# Mutating a minibinder against an ArsR family regulator

The target was a bacterial ArsR family transcriptional regulator.

Target sequence: MQAAVTFAKALADLTRLRVIAALRQRELCVCELCDALEATQSTLSTHLTLLRDAGITRTRKQGKWIYYRLSNEAAPLIETFLCHFADARRDKRMRRDTDRVRQRLKLRENGCCNVGFKQHRMGKRLKLRENGCCNGRF

Starting binder: QNNGKLSKAELKAELKEIEKAEDELLKETEEDYLKEIENDDDEDIDIQYKYAVKAVKFVFKLAYKAVEKLLKQQ

Modelled complex:
Amino acid sequence: MQAAVTFAKALADLTRLRVIAALRQRELCVCELCDALEATQSTLSTHLTLLRDAGITRTRKQGKWIYYRLSNEAAPLIETFLCHFADARRDKRMRRDTDRVRQRLKLRENGCCNVGFKQHRMGKRLKLRENGCCNGRF
Amino acid sequence: QNNGKLSKAELKAELKEIEKAEDELLKETEEDYLKEIENDDDEDIDIQYKYAVKAVKFVFKLAYKAVEKLLKQQ
Repeated sequence: MQAAVTFAKALADLTRLRVIAALRQRELCVCELCDALEATQSTLSTHLTLLRDAGITRTRKQGKWIYYRLSNEAAPLIETFLCHFADARRDKRMRRDTDRVRQRLKLRENGCCNVGFKQHRMGKRLKLRENGCCNGRF
Repeated sequence: QNNGKLSKAELKAELKEIEKAEDELLKETEEDYLKEIENDDDEDIDIQYKYAVKAVKFVFKLAYKAVEKLLKQQ
């Protein structure tokens, strides 16, 4: 019972829904999520904590980076949930998020989010952040 | 004889607890929405409320289905 309430509260927020949708295809580090959602680290850290505490996401460290992914337990439920939200797929914010995630993943170097964002510019690219992009280190 | 299984009476009580928890969370969600709309009539606030209600109903539907399945096995 308490687990169901915790899970429902974790899903009952547009920003958390955007994070969940961003994580469907690939794990992302905090700076990639901030950049894709055009949100600050302080804004996202609260949401990420709620998602992790609800068991929706899990983390791993590689070097100095913390990567978030959908847990194996939550991923099928999240997929079913998002299929019921056709309107979310048409939401301009969610569509822009998807595009920005795709662009960020192209900037990875050796599969890591630490690709030189200051040095890689391509046309109308995402605005990159310096320092403070990643959880707890920046 | 109760090898970790809930009795039929316990499962029916569980359904009532699930219903109460859903009602309380939907009420909380509506109260949050009404407070936000007092300060701003932003389209994002309406979208947030729409998603929040759907999320609550989705999760509790899964909980209902799980308990109903156990009741049918009785």

All structures and mutation effects here were inferred from computational predictions, not measured.

## Step 1: Positions 14, 58 and 62

Together, p.Glu14Lys, p.Phe58Tyr and p.Leu62Gly were predicted to bind worse than the starting design, which remained the parent, the best design so far. In the binder's second helix, Phe58 had rested against target Thr80 and Phe81, while Leu62 grazed target Leu77. Glu14, in its first helix, had brushed target Met1.

The variant could not be placed reliably. A hydroxyl in a greasy contact or a helix-loosening glycine might have hurt, but neither was tested alone.

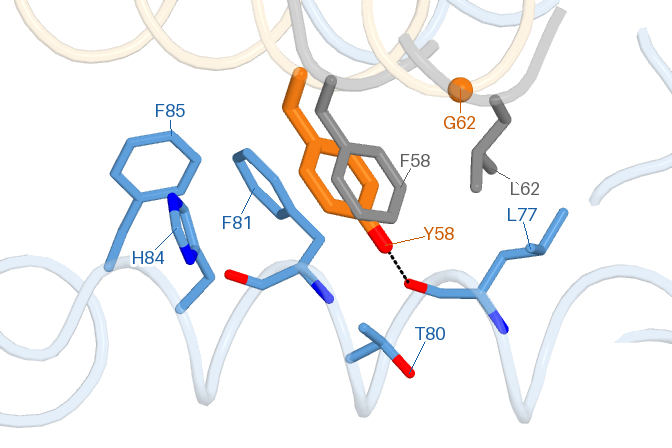
Binder p.Phe58Tyr and p.Leu62Gly, old side chains in gray and new in orange, with target Leu77, Thr80 and Phe81 in blue. In every panel, a dashed line is a polar contact in that particular model; the description keeps to bonds found in a majority of the models.

## Step 2: Position 51

The mutation p.Tyr51Phe weakened predicted binding and was dropped. Tyr51, on the binder's second helix, had nestled among target Leu14, Leu17, Phe85 and Ala88. Phenylalanine lacks only the hydroxyl, so that group's bulk or polarity apparently mattered, though there was no trustworthy pose to show how.

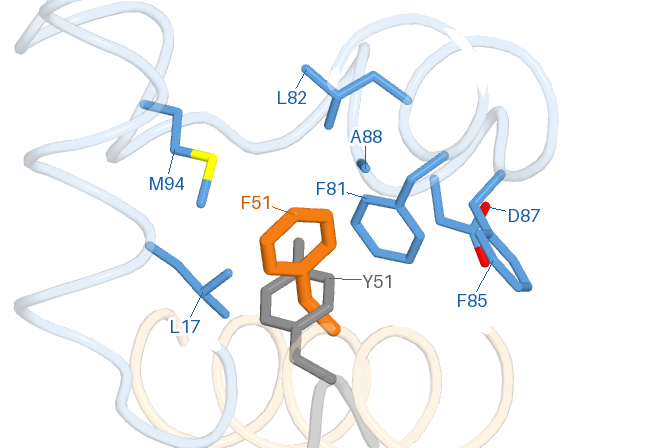
Binder p.Tyr51Phe with target Leu17, Phe81, Phe85 and Ala88.

## Step 3: Position 28

With p.Glu28Arg, the design was predicted to bind worse, and the parent stood. The binder's first helix had offered Glu28 as a salt-bridge partner for target Lys9. The new arrangement was uncertain, but arginine would put one positive charge near another.

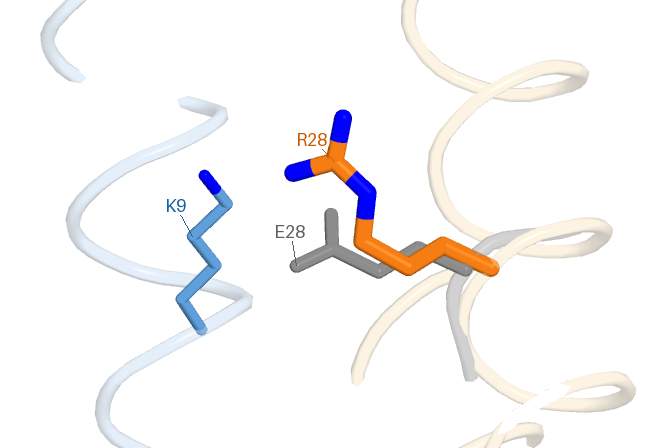
Binder p.Glu28Arg beside target Lys9.

## Step 4: Position 51

A binder carrying p.Tyr51Arg was predicted to bind far worse and was discarded. No dependable pose emerged. A flexible, charged side chain was probably a poor substitute for a ring among the target's nonpolar Leu14, Leu17 and Phe85.

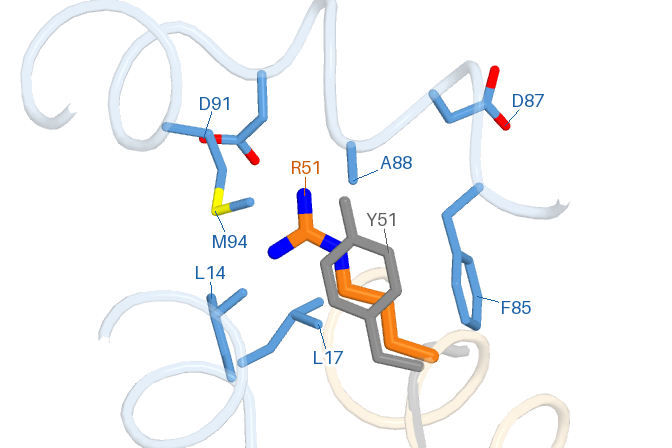
Binder p.Tyr51Arg laid onto the parent's pose, with target Leu14, Leu17 and Phe85.

## Step 5: Position 60

After p.Phe60Asp, predicted binding was far worse, so the binder kept Phe60. This second-helix ring had covered Ala4 and Val5 on a target helix. The variant's placement was unresolved, but burying aspartate there would likely strip water from its charge without supplying a partner.

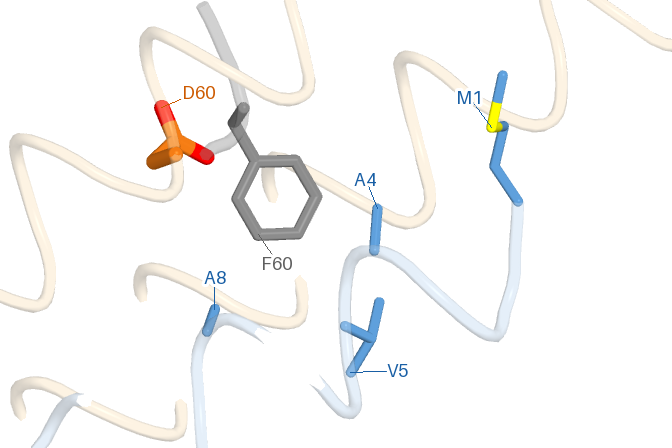
Binder p.Phe60Asp with target Ala4, Val5 and Ala8.

## Step 6: Positions 47, 48 and 60

Combining p.Ile47Leu, p.Gln48Phe and p.Phe60Arg in the second helix gave a design predicted to bind far worse, and none was kept. Binder Gln48 had hydrogen-bonded to the backbone of target Ala12 and Leu14 and leaned on Asp13 between them. Binder Ile47 had only skimmed target Leu14.

Phenylalanine's side chain cannot make those hydrogen bonds, and arginine again put a charge at position 60. Either could have contributed, but the complex was too uncertain to tell.

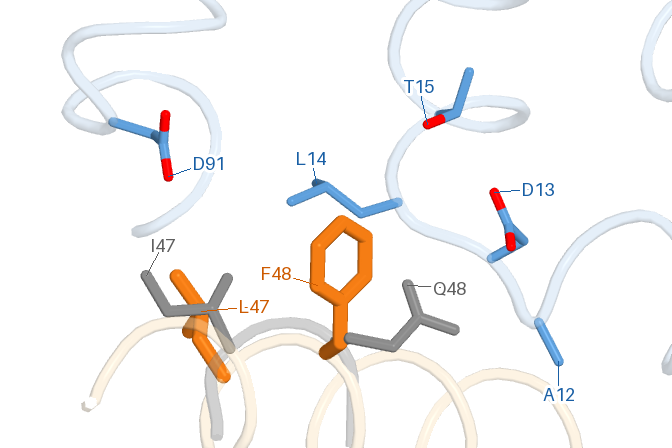
Binder p.Gln48Phe and p.Ile47Leu overlaid on the parent's pose, with target Ala12, Asp13 and Leu14.

## Step 7: Position 28

The p.Glu28Tyr variant was predicted to bind worse and was set aside. It had no reliable pose. Like arginine, neutral tyrosine could not form a salt bridge with target Lys9, suggesting that this parent benefited from the negative charge.

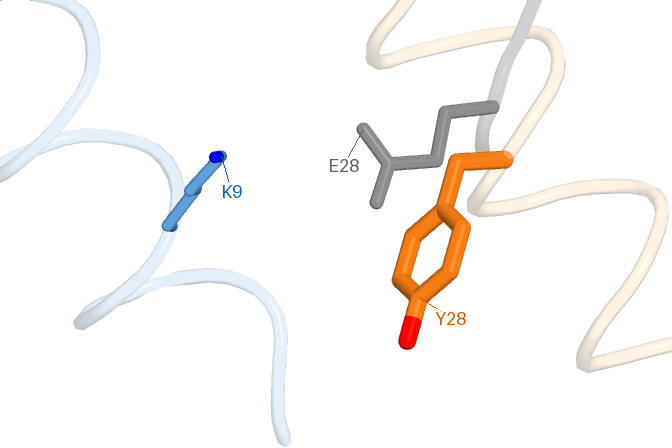
Binder p.Glu28Tyr beside target Lys9.

## Step 8: Positions 14, 25 and 54

Predicted binding worsened with p.Glu14Ser, p.Leu25Val and p.Lys54Asp, leaving the parent in place. On the binder's first helix, Leu25 had lain against target Lys9 and Glu14 had just reached target Met1. On its second, Lys54 had rested on target Phe85.

The new contacts were unclear. All three replacements were shorter and less suited to helices, so lost reach and a less stable fold were both plausible causes.

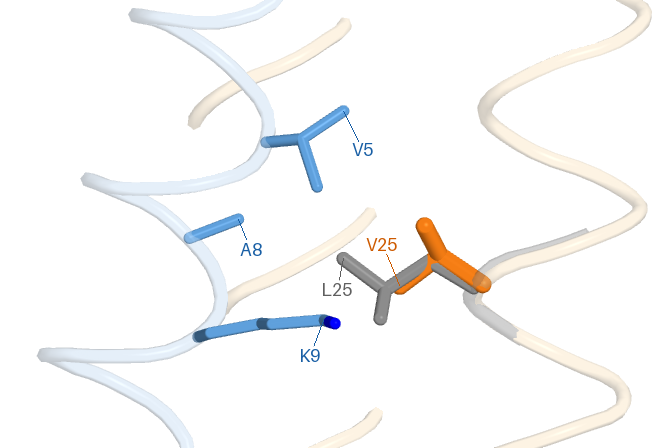
Binder p.Leu25Val superimposed on the parent's pose, with target Val5, Ala8 and Lys9.

## Step 9: Positions 18, 25 and 59

The trio p.Ile18Leu, p.Leu25Ile and p.Val59Leu was predicted to bind worse and went no further. Binder Ile18 and Leu25 had touched target Met1 and Lys9, respectively, while Val59 on the second helix fitted against target Ala4, Phe7 and Ala8.

Every swap stayed hydrophobic, hinting that shape mattered too. Without a settled pose, no single mutation could be blamed.

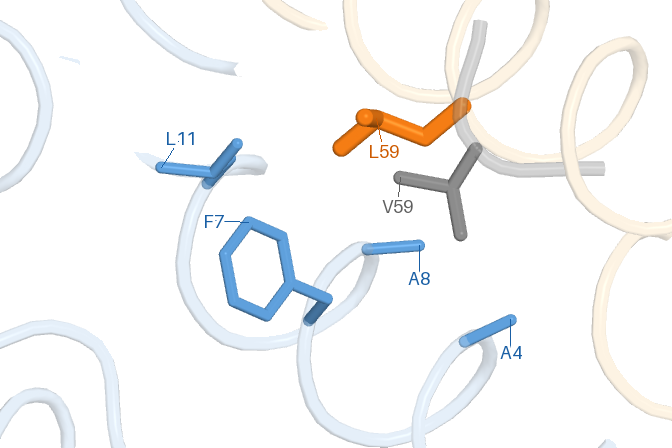
Binder p.Val59Leu with target Ala4, Phe7, Ala8 and Leu11.

## Step 10: Positions 3, 45 and 52

With p.Asn3Leu, p.Ile45Ala and p.Ala52Ser, predicted binding was about the same, and the parent was retained. Binder positions 3, in a loop, and 45, in the second helix, had no consistent target contact before or after.

Binder Ser52 preserved alanine's contact with target Ala12 and added a hydrogen bond to its backbone. Meanwhile, binder Tyr51 lost touch with target Phe85, as did binder Ala55 with target Ala12. The gain and losses may have cancelled.

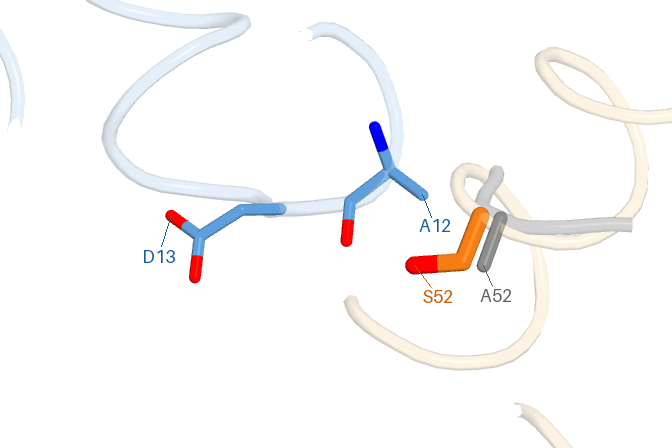
Binder p.Ala52Ser with target Ala12 and Asp13.

## Step 11: Positions 54, 56 and 60

Introducing p.Lys54Arg, p.Val56Ile and p.Phe60Met produced a design predicted to bind better, which became the parent. All three sat in the binder's second helix.

Arg54 kept lysine's contact with target Phe85, reached target Phe81 and formed a salt bridge with target Asp87. Arginine suits such a border because it can lie along aromatic rings while pairing with an acid. Binder Ile56 settled against target Ala12, whereas valine had only grazed target Ala8. Binder Met60 still covered target Ala4 and Val5.

Elsewhere, binder Ile47 gained packing against target Leu14, but binder Tyr51 lost target Phe85 and binder Glu28 lost its bridge to target Lys9. That bridge therefore seemed dispensable here. The credit belonged to the three mutations as a set.

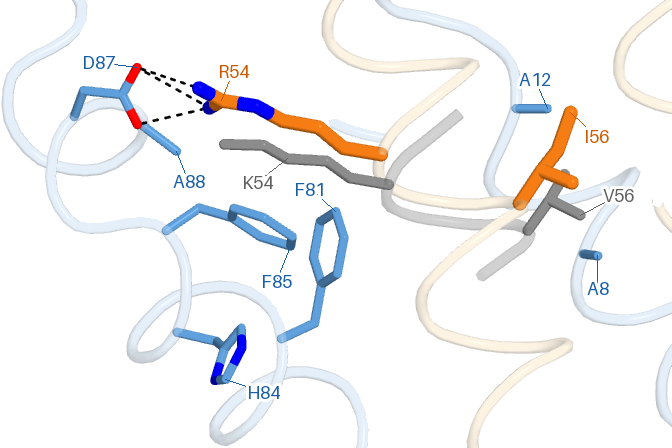
Binder p.Lys54Arg and p.Val56Ile with target Ala12, Phe81, Phe85 and Asp87.

## Step 12: Position 51

On the new parent, p.Tyr51Arg was again predicted to bind far worse and was rejected. Here binder Tyr51 had contacted target Leu14, Leu17, Ala88 and Asp91, hydrogen-bonding to the last. Arginine yielded no credible pose, and the nearby acid apparently could not compensate for the missing ring.

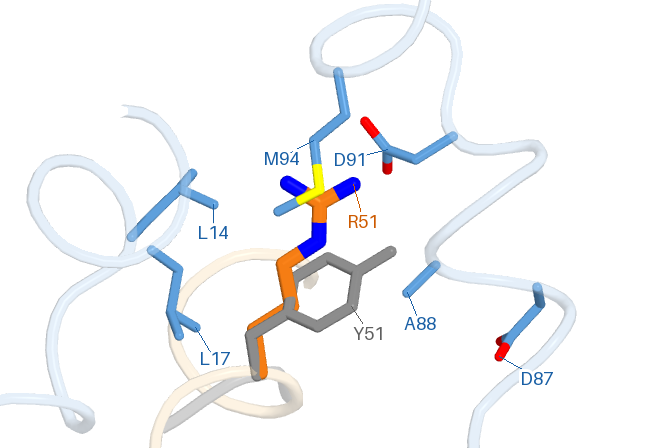
Binder p.Tyr51Arg laid onto the parent's pose, with target Leu14, Leu17 and Asp91.

## Step 13: Position 51

The mutation p.Tyr51Trp made predicted binding far better and was carried forward. Binder Trp51 retained target Leu14, Leu17 and Ala88, gave up the hydrogen bond to target Asp91, and gained target Phe81 and Phe85. Its double ring probably filled this hydrophobic pocket more completely, outweighing the lost polar contact.

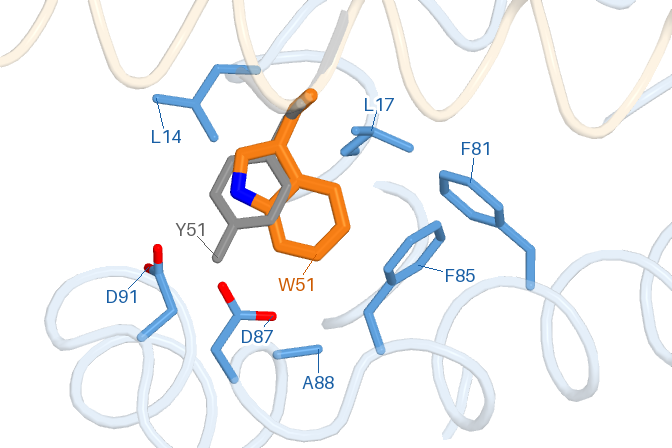
Binder p.Tyr51Trp with target Leu14, Leu17, Phe81, Phe85 and Ala88.

## Step 14: Position 51

With p.Trp51Phe, the binder was predicted to bind far worse, so tryptophan stayed. The smaller ring still met target Leu14, Leu17 and Ala88 and picked up Met94, but it no longer reached the target's Phe81 or Phe85.

Binder Ile47 also lost target Leu14, and binder Gln48 lost its hydrogen bond to target Ala12 and its contact with target Asp13. New packing of binder Ile18 on target Met1, and of binder Phe58 on target His84 and Phe85, did not compensate. As in step 2, the larger aromatic side chain seemed the better fit.

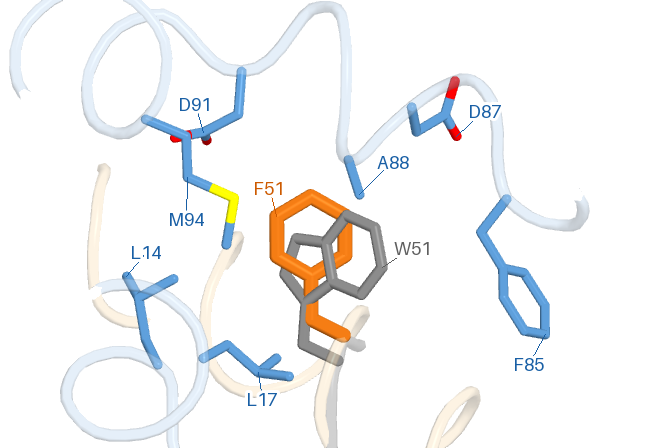
Binder p.Trp51Phe with target Leu14, Leu17, Phe85 and Met94.

## Step 15: Positions 44, 52 and 58

The second-helix mutations p.Asp44Glu, p.Ala52Ile and p.Phe58Met together left predicted binding far worse and were dropped. Binder Asp44 had paired with target Arg93, binder Ala52 had sat against target Ala12, and binder Phe58 had covered target Thr80 and Phe81.

The variant's contacts could not be established. Isoleucine might have crowded a spot that tolerated small serine, though the longer acid or the lost ring could also have been responsible.

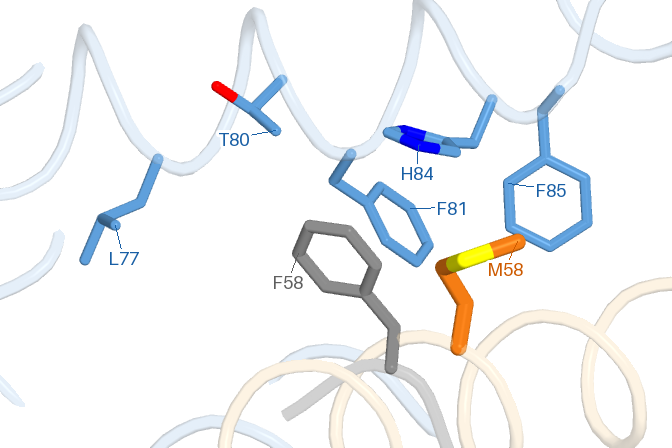
Binder p.Phe58Met with target Leu77, Thr80 and Phe81.

## Step 16: Positions 14, 21 and 54

A design with p.Glu14Ala, p.Ala21Ile and p.Arg54Pro was predicted to bind far worse, and the parent stood. In the binder's first helix, Glu14 had by now hydrogen-bonded to the backbone of target Met1, while Ala21 lightly touched target Met1 and Val5.

No reliable complex emerged. Proline was a likely culprit, since it disrupts helices and could not replace arginine's bridge to target Asp87, but its effect was not isolated.

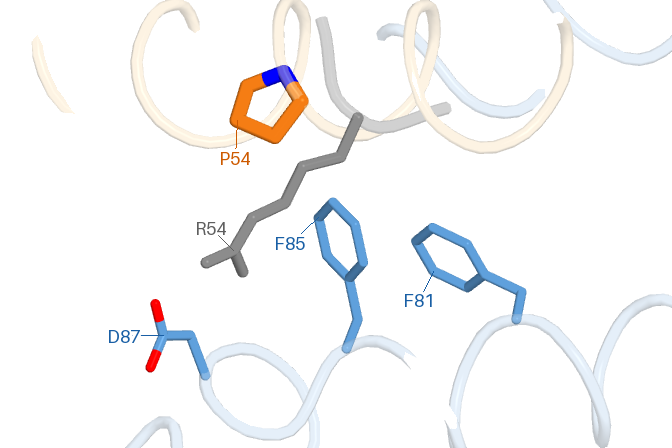
Binder p.Arg54Pro with target Phe81, Phe85 and Asp87.

## The final design

The best design came from step 13 and was predicted to bind far better than the start, with a confidently modelled interface. It carried p.Tyr51Trp, p.Lys54Arg, p.Val56Ile and p.Phe60Met.

Final binder: QNNGKLSKAELKAELKEIEKAEDELLKETEEDYLKEIENDDDEDIDIQYKWAVRAIKFVMKLAYKAVEKLLKQQ

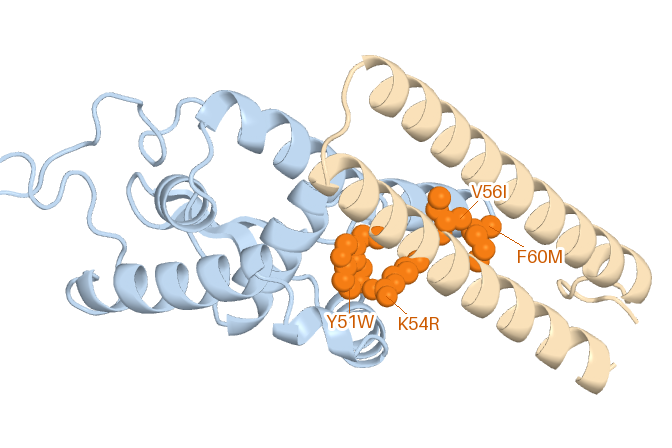
The final complex, with the target pale blue, the binder pale orange and side chains that differ from the start as orange spheres.

## What this target wants from a binder

The predictions favored a hydrophobic face on the binder's second helix, anchored by a large aromatic at position 51. Tryptophan did best, spanning target Leu14, Leu17, Phe81, Phe85 and Ala88. Small Ala52 and Ala55 sat against target Ala12, while the binder's nonpolar Ile47, Ile56, Phe58, Val59 and Met60 completed the face, supported by Leu25 from the first helix.

Around that face, the favored design had polar partners: binder Gln48 for the target backbone at Ala12 and Leu14, binder Asp44 for target Arg93, and binder Lys50 and Arg54 for target Asp87.

Single mutations argued against arginine or phenylalanine at binder position 51, aspartate at 60, and arginine or tyrosine at 28. More tentatively, because the mutations came in groups, the predictions disfavored bulk at 52, losing Gln48 or Phe58, and glycine or proline within the second helix.